The target is a RiboL-PSP-HEPN domain-containing protein from Rhodobacterales, possibly a single domain of it.

Target sequence: MSLIWLLWPSDLSFIDNPEAWAALVGAFVVWHFTEFKLSEELGSSQVSQNDVRVARELVELHAGQLRGLLKDADLWALINSDRYTEVHSLLNRWKRGTFMFHNKTLNTDLNAFMKQLDALSSKISQDTVPEMVGGQWRTGYKPVSIVSQQEYHRLMSESKSANAIAGNTWVLLDQIVEKIRTKIPEVWDQPVD

Starting nanobody, numbered sequentially along the chain: DVQLVESGGGVVQPGGSLRLSCVASGYNSDINLDGWYRQAPGKEREKVAHINRKGRTNYADSAKGRFTISRDESKNTVYLQMNSLRPEDTAAYYCRAFDWGIFTEYWGQGTLVTVSS

The predicted pose of the binder on its target:
């Protein structure tokens, strides 16, 4: 709905008045710019059904499997690498564009989180070699054989770097979950199936 | 599909040396040629040596100081240099690749190493 018709003269005598034309052009320019900014802001604040599904998945990961990997685990230790399988699956969906928010502000935060998760996953896959232990895949930085004291300290330093990336990644996920609590509170409602 | 072909096995006297090679085809960015394993008759397959993507190595205690794992990325090839061979090193030797995309391993067909006088 445009307010330009409120500025429209009741007859055609305005055609001959340059100041009237300047005022109409000025009002139209202001109106158009204002509507463009409002439309942009409304698009960035809206939440779709896709956004509810993505938010629910993130809240579940935050409470469960990603908490175990990003917050609770010490990557020095040999950790069950089933946790990394879920990370790889999530990263593949994100890279294909099938794991994203339609809400632009949430998606900006998601992309920052996913980039850090990708960095962590890449570092672990470059630095470690998975082994089958007790019927489960495990991987970690701690050496399984005797190494020099210098090499041991170097491996410890690399694991501390990996733990720092994990901690930073957790902070980003935690911040997204807090935004979801405000913007999409229905994630915590009982779903209608 | 990933295929691994080992070569370089044979019969050697105690104290001798052999160099094993493993060439990969179908190799992609998620897959790492990262190890050598062996299986003696009647025994379980065991790790001999690993090499990570940055070239860092580790060895089973039985191999340390005698065996050397290396990799040539340009040839998609991993090597095992075996020195000071002993009769207890007699086994089928397998190279391993690990696929980080689907968390599974690939094995070659193996190459037989026999250490006897």
């Amino acid at each position: 709905m445009s307010l330009i018709w409120l500025l429209w003269p009741s007859d055609l005598s305005f055609i001959d008045n340059p100041e009237a034309w300047a005022a109409l052009v000025g009002a139209f320019v202001v109106w158009h710019f204002t509507e463009f900014k409002l439309s942009e802001e409304l698009g960035s604040s809206q939440v779709s059904q896709n956004d509810v599904r993505v938010a629910r998945e993130l809240v579940e990961l935050h409470a469960g499997q990603l908490r175990g990997l990003l917050k609770d685990a010490d990557l020095w230790a040999l950790i069950n690498s089933d946790r990394y399988t879920e990370v790889h699956s999530l990263l593949n969906r994100w890279k294909r564009g099938t794991f994203m928010f339609h809400n632009k502000t949430l998606n900006t935060d998601l992309n920052a989180f996913m980039k850090q998760l990708d960095a962590l996953s890449s570092k672990i896959s470059q630095d470690t070699v998975p082994e089958m232990v007790g019927g489960q895949w495990r991987t970690g930085y701690k050496p399984v054989s005797i190494v020099s004291q210098q090499e041991y300290h170097r491996l410890m330093s690399e694991s501390k770097s990996a733990n720092a990336i994990a901690g930073n990644t957790w902070v980003l996920l935690d911040q997204i979950v807090e935004k979801i609590r405000t913007k999409i509170p229905e994630v915590w409602d009982q779903p209608v199936d | 599909d990933v295929q691994l072909v080992e070569s370089g096995g044979g019969v050697v006297q105690p104290g001798g040396s052999l160099r094993l090679s493993c060439v990969a085809s179908g190799y992609n960015s998620d897959i790492n040629l990262d190890g050598w394993y062996r299986q003696a008759p009647g025994k379980e397959r065991e790790k001999v040596a690993h090499i990570n993507r940055k070239g860092r190595t580790n060895y089973a205690d039985s191999a340390k100081g005698r065996f050397t794992i290396s990799r040539d990325e340009s040839k998609n090839t991993v090597y095992l240099q075996m020195n000071s061979l002993r009769p207890e090193d007699t086994a089928a030797y397998y190279c391993r690749a690990f696929d980080w995309g689907i968390f599974t391993e690939y094995w070659g067909q193996g190459t037989l190493v026999t250490v006897s006088s």

Nothing here is measured: every structure and outcome is a computed prediction.

Is it fair to say that the N52H mutant outperforms the starting design in predicted binding?

Result: No, it underperforms by a wide margin. In the binder's CDR2 loop, N52 rests against target D127 and hydrogen-bonds to its backbone. With histidine there, the nanobody cannot be placed reliably on the target, perhaps because the ring needs more room than this spot offers.

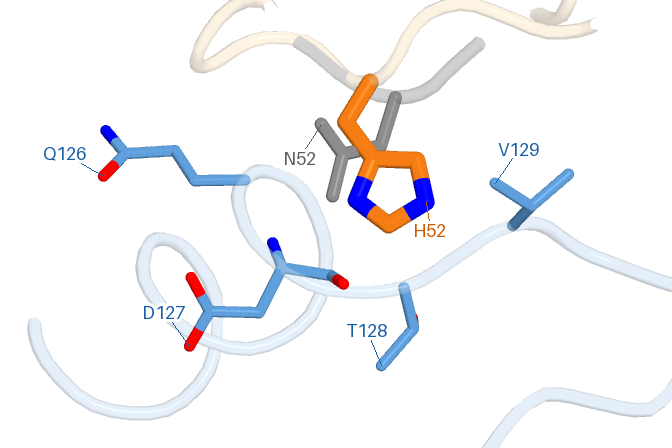
N52H beside target Q126, D127 and V129, with the old side chain gray, the new one orange and target residues blue. Each close-up shows one of several predicted models, with close polar atoms joined by dashes; a bond that most other predictions lack is treated as absent in the text.

How does N52D/Y59N/E105D stack up against the starting design?

Result: Far behind it in predicted binding. Binder D52 lacks the asparagine's hydrogen bond and brings a negative charge close to target D127. N59 gives up a faint contact with target S145, while D105 in CDR3 still meets target W137. The nanobody shifts, and its R53 loses a backbone hydrogen bond to target Q126. Charge repulsion is a plausible cause, though the three swaps cannot be separated.

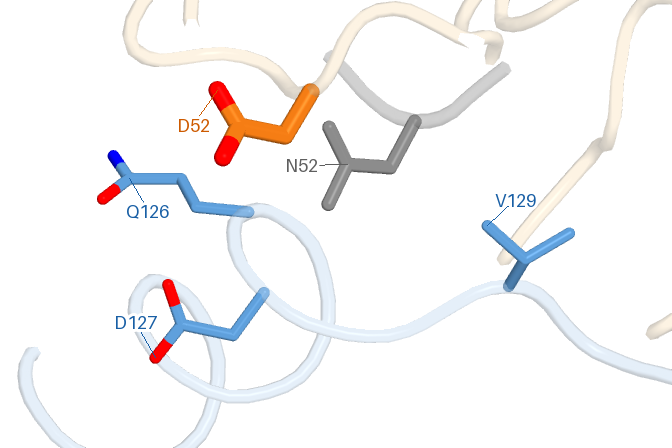
N52D with target Q126, D127 and V129.

Can we make R53Y/F98L without expecting to lose binding?

Result: No, predicted binding drops sharply. Binder R53 normally lies against target Q126, and F98 in CDR3 against the rings of target P130 and W137. The mutant has no dependable bound arrangement, so its contacts cannot tell us which swap does the harm.

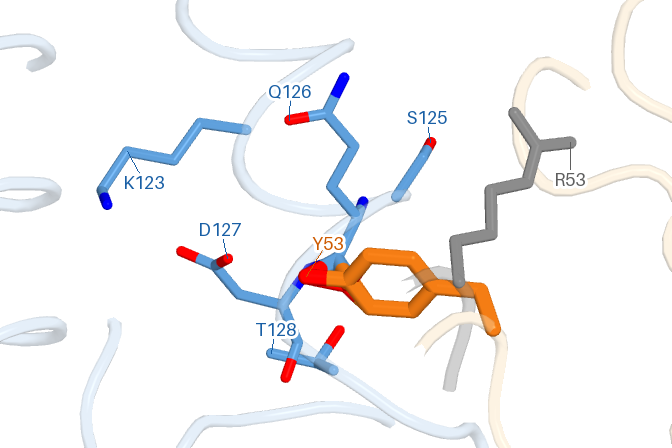
R53Y among target K123, S125, Q126 and D127.

If you tried R53D/E105L, what would you anticipate?

Result: A steep decline in modelled binding, again with no convincing placement. The first swap puts an acid in the neighbourhood of target D127, and the second replaces the glutamate lying on target W137 with a branched hydrocarbon. Either could be responsible.

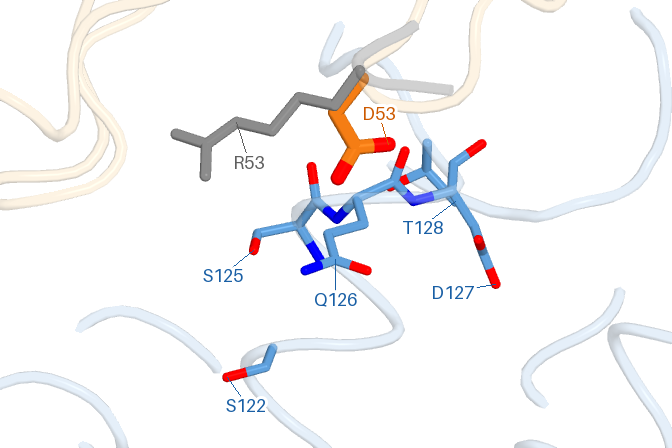
R53D, overlaid on the earlier design's pose, near target S125, Q126 and D127.

Which tag fits D34Q/E105I: better, worse or tie?

Result: Worse, by prediction. Q34 in the binder's CDR1 keeps the contact with target V129, and I105 keeps the one with target W137. Their neighbours change, however: binder F98 comes off target W137 and binder W100 off target P130. New contacts, including a hydrogen bond from binder N32 to target S125, apparently fail to repay that lost ring packing.

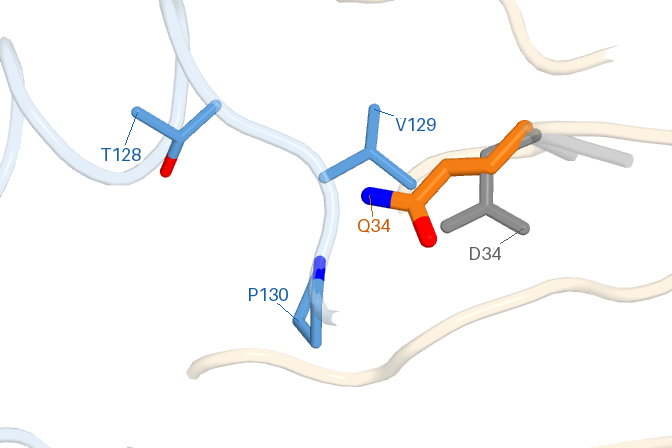
D34Q next to target T128, V129 and P130.

Quick question: does R53I/F98D improve predicted binding?

Result: No, it becomes much weaker, and the model cannot settle on a complex. An aspartate at binder position 98 seems a poor substitute for a ring against the largely nonpolar target P130 and W137. The isoleucine replacing R53, beside target Q126, may share the blame.

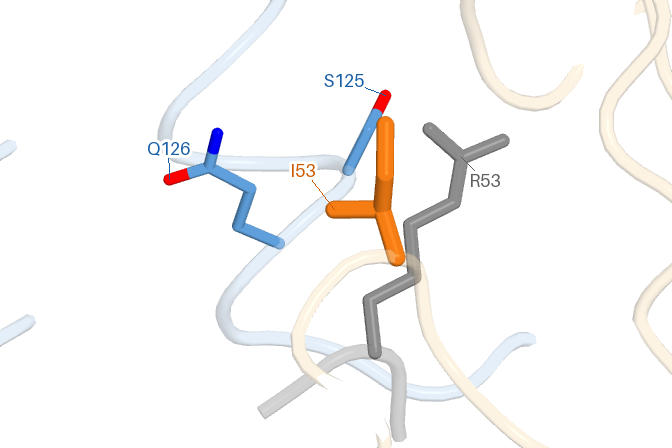
R53I alongside target S125 and Q126.

Would you say that N52S outperforms the starting design?

Result: No, predicted performance is on par, so the swap is not kept. Serine loses the hydrogen bond to target D127 and only grazes the stretch from Q126 to V129, while binder K54 gains a backbone hydrogen bond to target Q126. Set beside the histidine mutant, this suggests that staying small matters more at position 52 than keeping that particular bond.

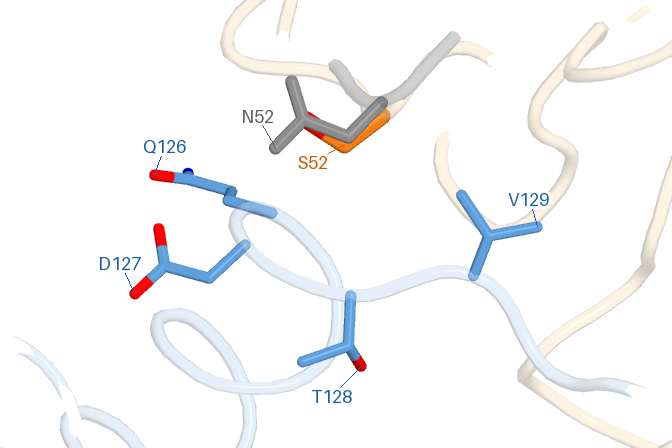
N52S facing the target stretch from Q126 to V129.

Where does N52R/N58L/F98L stand relative to the starting design?

Result: Far behind it in the prediction, with no trustworthy docked position. Arginine may crowd target D127, as we suspect histidine does. But the binder also trades N58, which skims target S145, and loses the ring of F98, so the cause stays open.

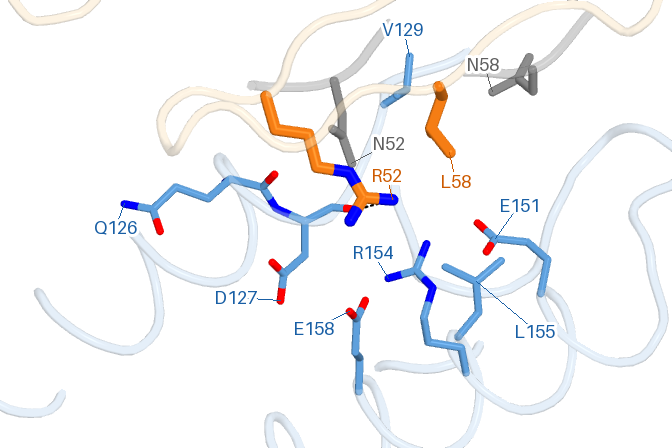
N52R and N58L with target D127, V129, E151 and R154.

Could we adopt K54R/D99N/G101R with no expected cost in binding?

Result: Yes, binding is predicted to hold steady, though without a gain the starting design stays. Binder R54 preserves the salt bridge to target D127 and adds a hydrogen bond to Q126. In CDR3, N99 has no lasting partner, and R101 bonds through its backbone to target H88. Its charge sits near target K95, however, which may offset the added contacts.

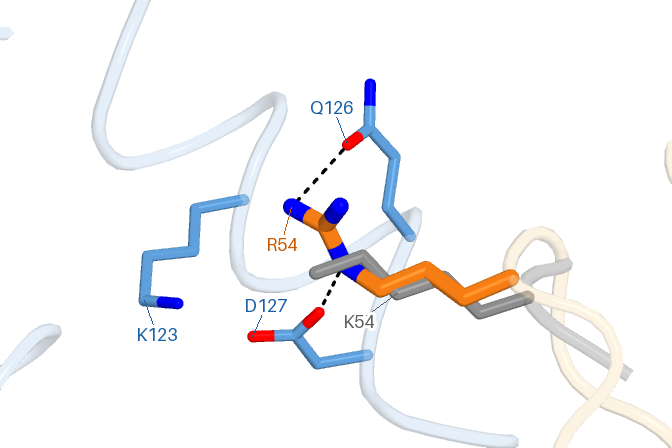
K54R near target K123, Q126 and D127.

What outcome would you expect from D34R/Y59I?

Result: A decline in computed binding. Binder D34 had leaned on target V129 and Y59 had brushed target S145, but neither replacement holds a contact. The nanobody moves, its framework K47 loses a salt bridge to target E131, and its H50 leaves target V129 and E131. The long, positive arginine may be what displaces it, although that swap is not tested alone.

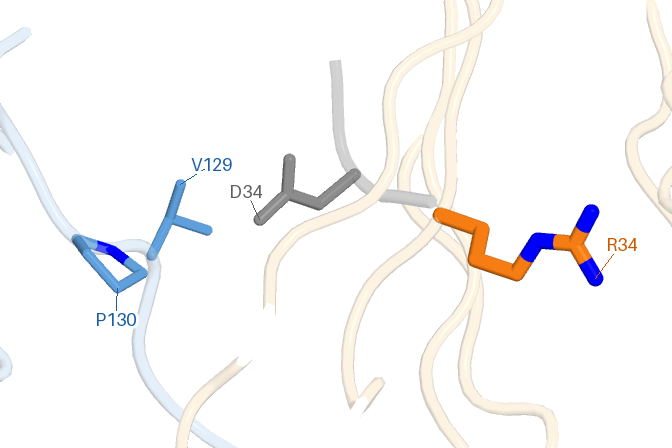
D34R beside target V129 and P130.

Better, worse or tie: how would you label W100T?

Result: Worse, and the predicted loss is large. W100 in the binder's CDR3 spans target I124, S125, P130 and T139, while its backbone bonds to target H88. Threonine retains only the S125 contact. A small polar side chain apparently cannot cover the surface that the broad indole ring does.

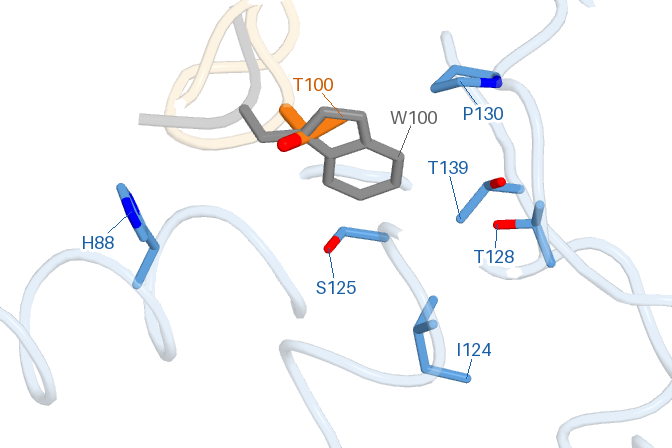
W100T among target H88, I124, S125, P130 and T139.

Does D99N/G101Y make the modelled binding any stronger?

Result: Yes, predicted binding goes up, and this becomes the best design so far. Where glycine hardly reached target H88, binder Y101 lies against it and bonds to it through the backbone. Binder W100 gains contacts with target Y84 and H88, and the backbone of binder Y59 bonds to target S145. N99 has no stable partner, but it could influence the loop's shape, so the credit belongs to the pair.

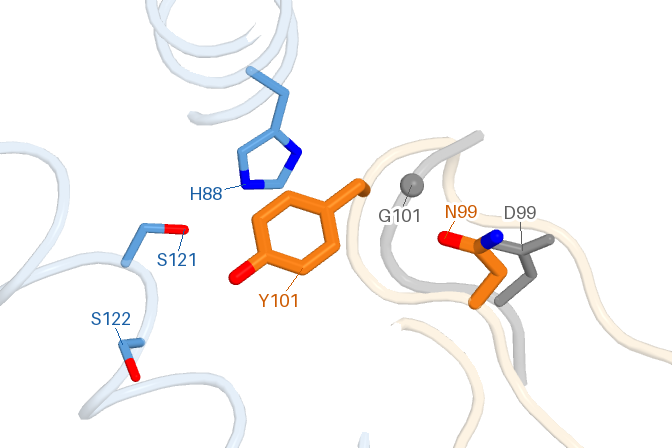
G101Y and D99N with target H88, S121 and S122.

Is it true that adding W100S beats the best design so far?

Result: No, it is predicted to fall far short. In the current design, binder W100 touches target Y84, H88, I124, S125, P130 and T139, and hydrogen-bonds to H88 and S121. With serine, no credible complex emerges. Together with the threonine mutant, this points to the tryptophan as an anchor.

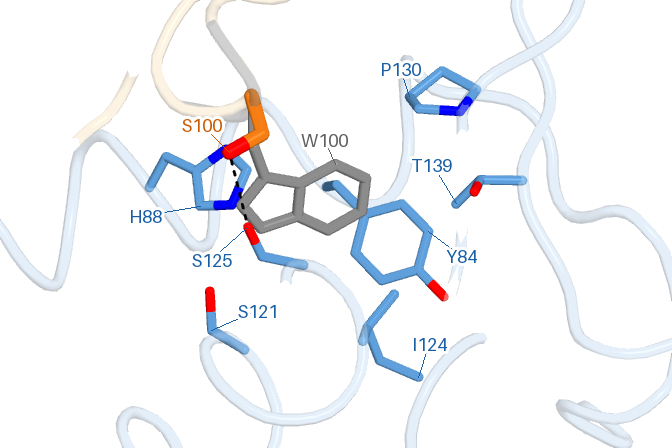
W100S surrounded by target Y84, H88, S121, I124 and P130.

How does R53S/R56G/Y101S compare with the best design so far?

Result: Behind it in predicted binding. Binder S53 keeps the backbone bond to target Q126, and S101 the one to target H88, a reminder that main-chain bonds can survive a change of side chain. What disappears is the tyrosine's packing against H88 and the salt bridges from binder R56 to target E151 and E158. Either loss could matter, as could the flexibility glycine brings to CDR2.

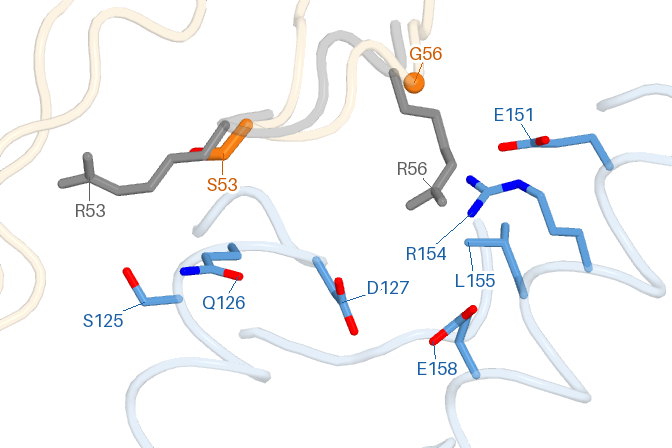
R56G and R53S with target Q126, E151, R154 and E158.

Can we introduce E105Y and expect binding to hold?

Result: No, modelled binding falls a long way. Binder Y105 contacts target W137 just as the glutamate does, but binder F98 loses its contact with that tryptophan while binder R96 gains one. The new ring may disturb the packing around W137, and the mutant carrying E105I loses the same F98 contact.

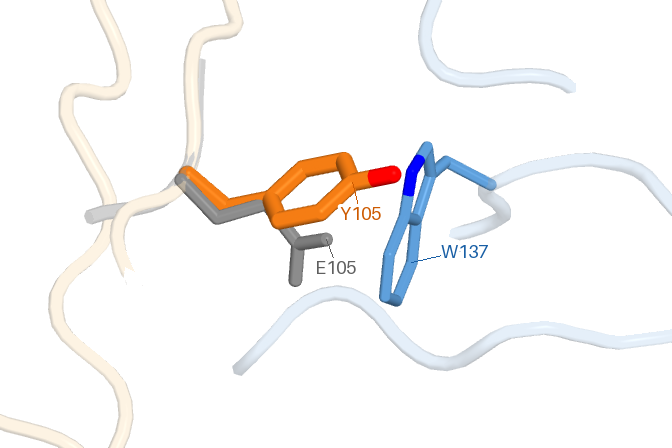
E105Y next to target W137.

Suppose you try R56Y: what do you anticipate?

Result: An improvement in predicted binding, so R56Y joins D99N/G101Y in the best design so far. Binder R56 forms salt bridges with target E151 and E158, but also sits close to the positive target R154. Tyrosine gives up the bridges and lies against R154 instead. Replacing repulsion with packing seems worth more here than those ion pairs, which may be weakened by surrounding water.

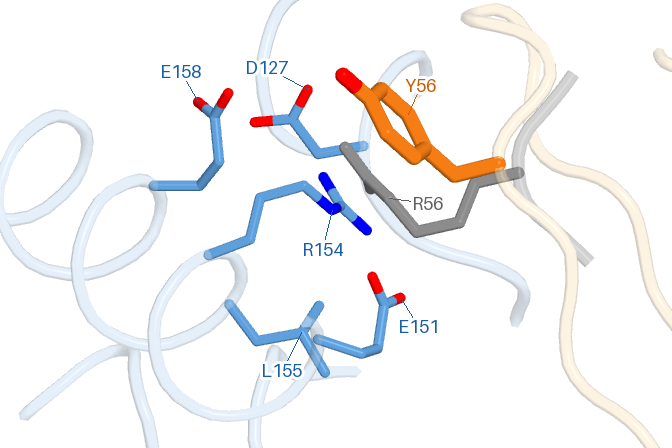
R56Y near target E151, R154, L155 and E158.

Would you mark K54R/I102G/F103T as better, worse or a tie?

Result: Worse, by a large predicted margin. Binder F103 lies across target S81, Y84 and H88. Threonine keeps S81 and hydrogen-bonds to target D82 and T85, but leaves both rings, and binder W100 loses contacts with H88 too. Binder R54 retains its salt bridge to target D127, and G102 scarcely reaches target T85. Lost aromatic packing and a looser CDR3 are both reasonable suspects.

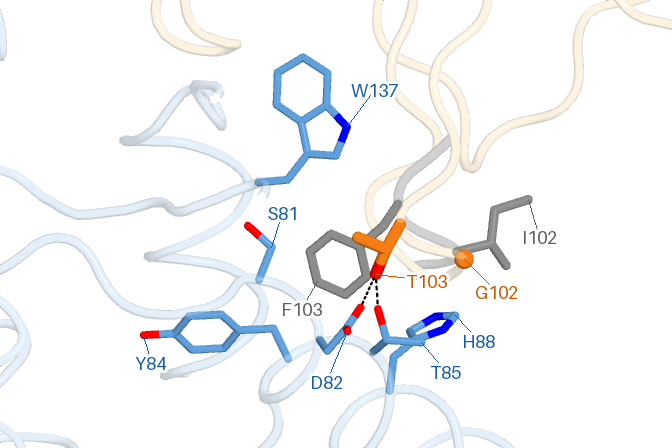
F103T and I102G with target S81, D82, Y84, T85 and H88.

Briefly, does F98W/N99D/Y101G raise predicted binding?

Result: Yes, computed binding goes up, and all three swaps are kept. Binder W98 presents a larger ring to the same partners, target P130 and W137. The other two swaps restore starting residues: D99 has no steady contact, and G101 keeps the backbone bond to target H88. Binder K47 and H50 add contacts with target E131, while binder W100 lets go of target Y84 and H88. Fuller packing by W98 is an appealing explanation, but no mutant isolates it.

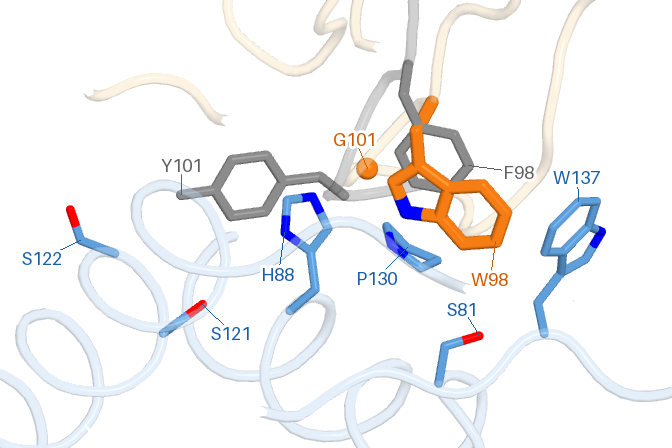
F98W and Y101G with target H88, P130 and W137.

This mutant is the best design overall. It differs from the start only by R56Y/F98W, yet it is predicted to bind far better, and its interface is modelled with confidence.

Final sequence: DVQLVESGGGVVQPGGSLRLSCVASGYNSDINLDGWYRQAPGKEREKVAHINRKGYTNYADSAKGRFTISRDESKNTVYLQMNSLRPEDTAAYYCRAWDWGIFTEYWGQGTLVTVSS

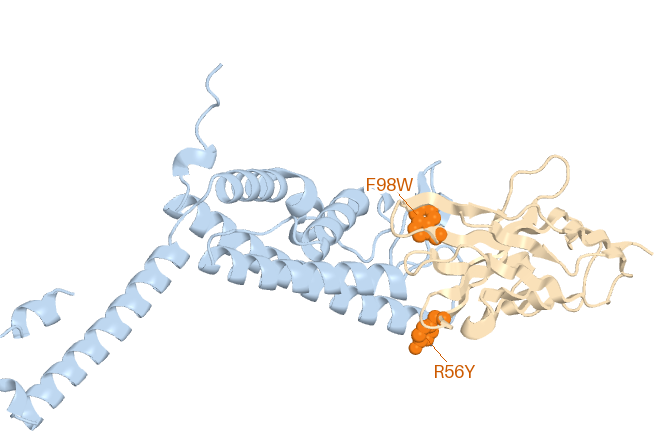
The whole final complex, with the target pale blue, the binder pale orange and the side chains of R56Y and F98W as orange spheres.

So what does this target want from a binder? The predictions favor large aromatic side chains in CDR3. The clearest case is W100, which covers target I124, S125, P130 and T139. Alongside it, the best design has W98 against target P130 and W137, and F103 along the target helix from S81 to H88, though the evidence for those two comes from combined swaps. Glutamate is preferred at binder position 105, where it ends up hydrogen-bonded to target W137. Position 101 can reach target H88 through its backbone, so glycine suffices.

In CDR2, the predictions favor a small, neutral residue at 52 and tyrosine at 56, against target R154. Binder position 53 supplies a backbone bond to target Q126, and either lysine or arginine at 54 pairs with target D127. Nearby, binder D34, K47 and H50 hold the target patch at V129 and E131.

They argue most directly against shrinking binder W100, or placing histidine at 52 or tyrosine at 105. Less certainly, they disfavor acids near target D127, arginine at binder position 34, and giving up the ring at 98 or 103.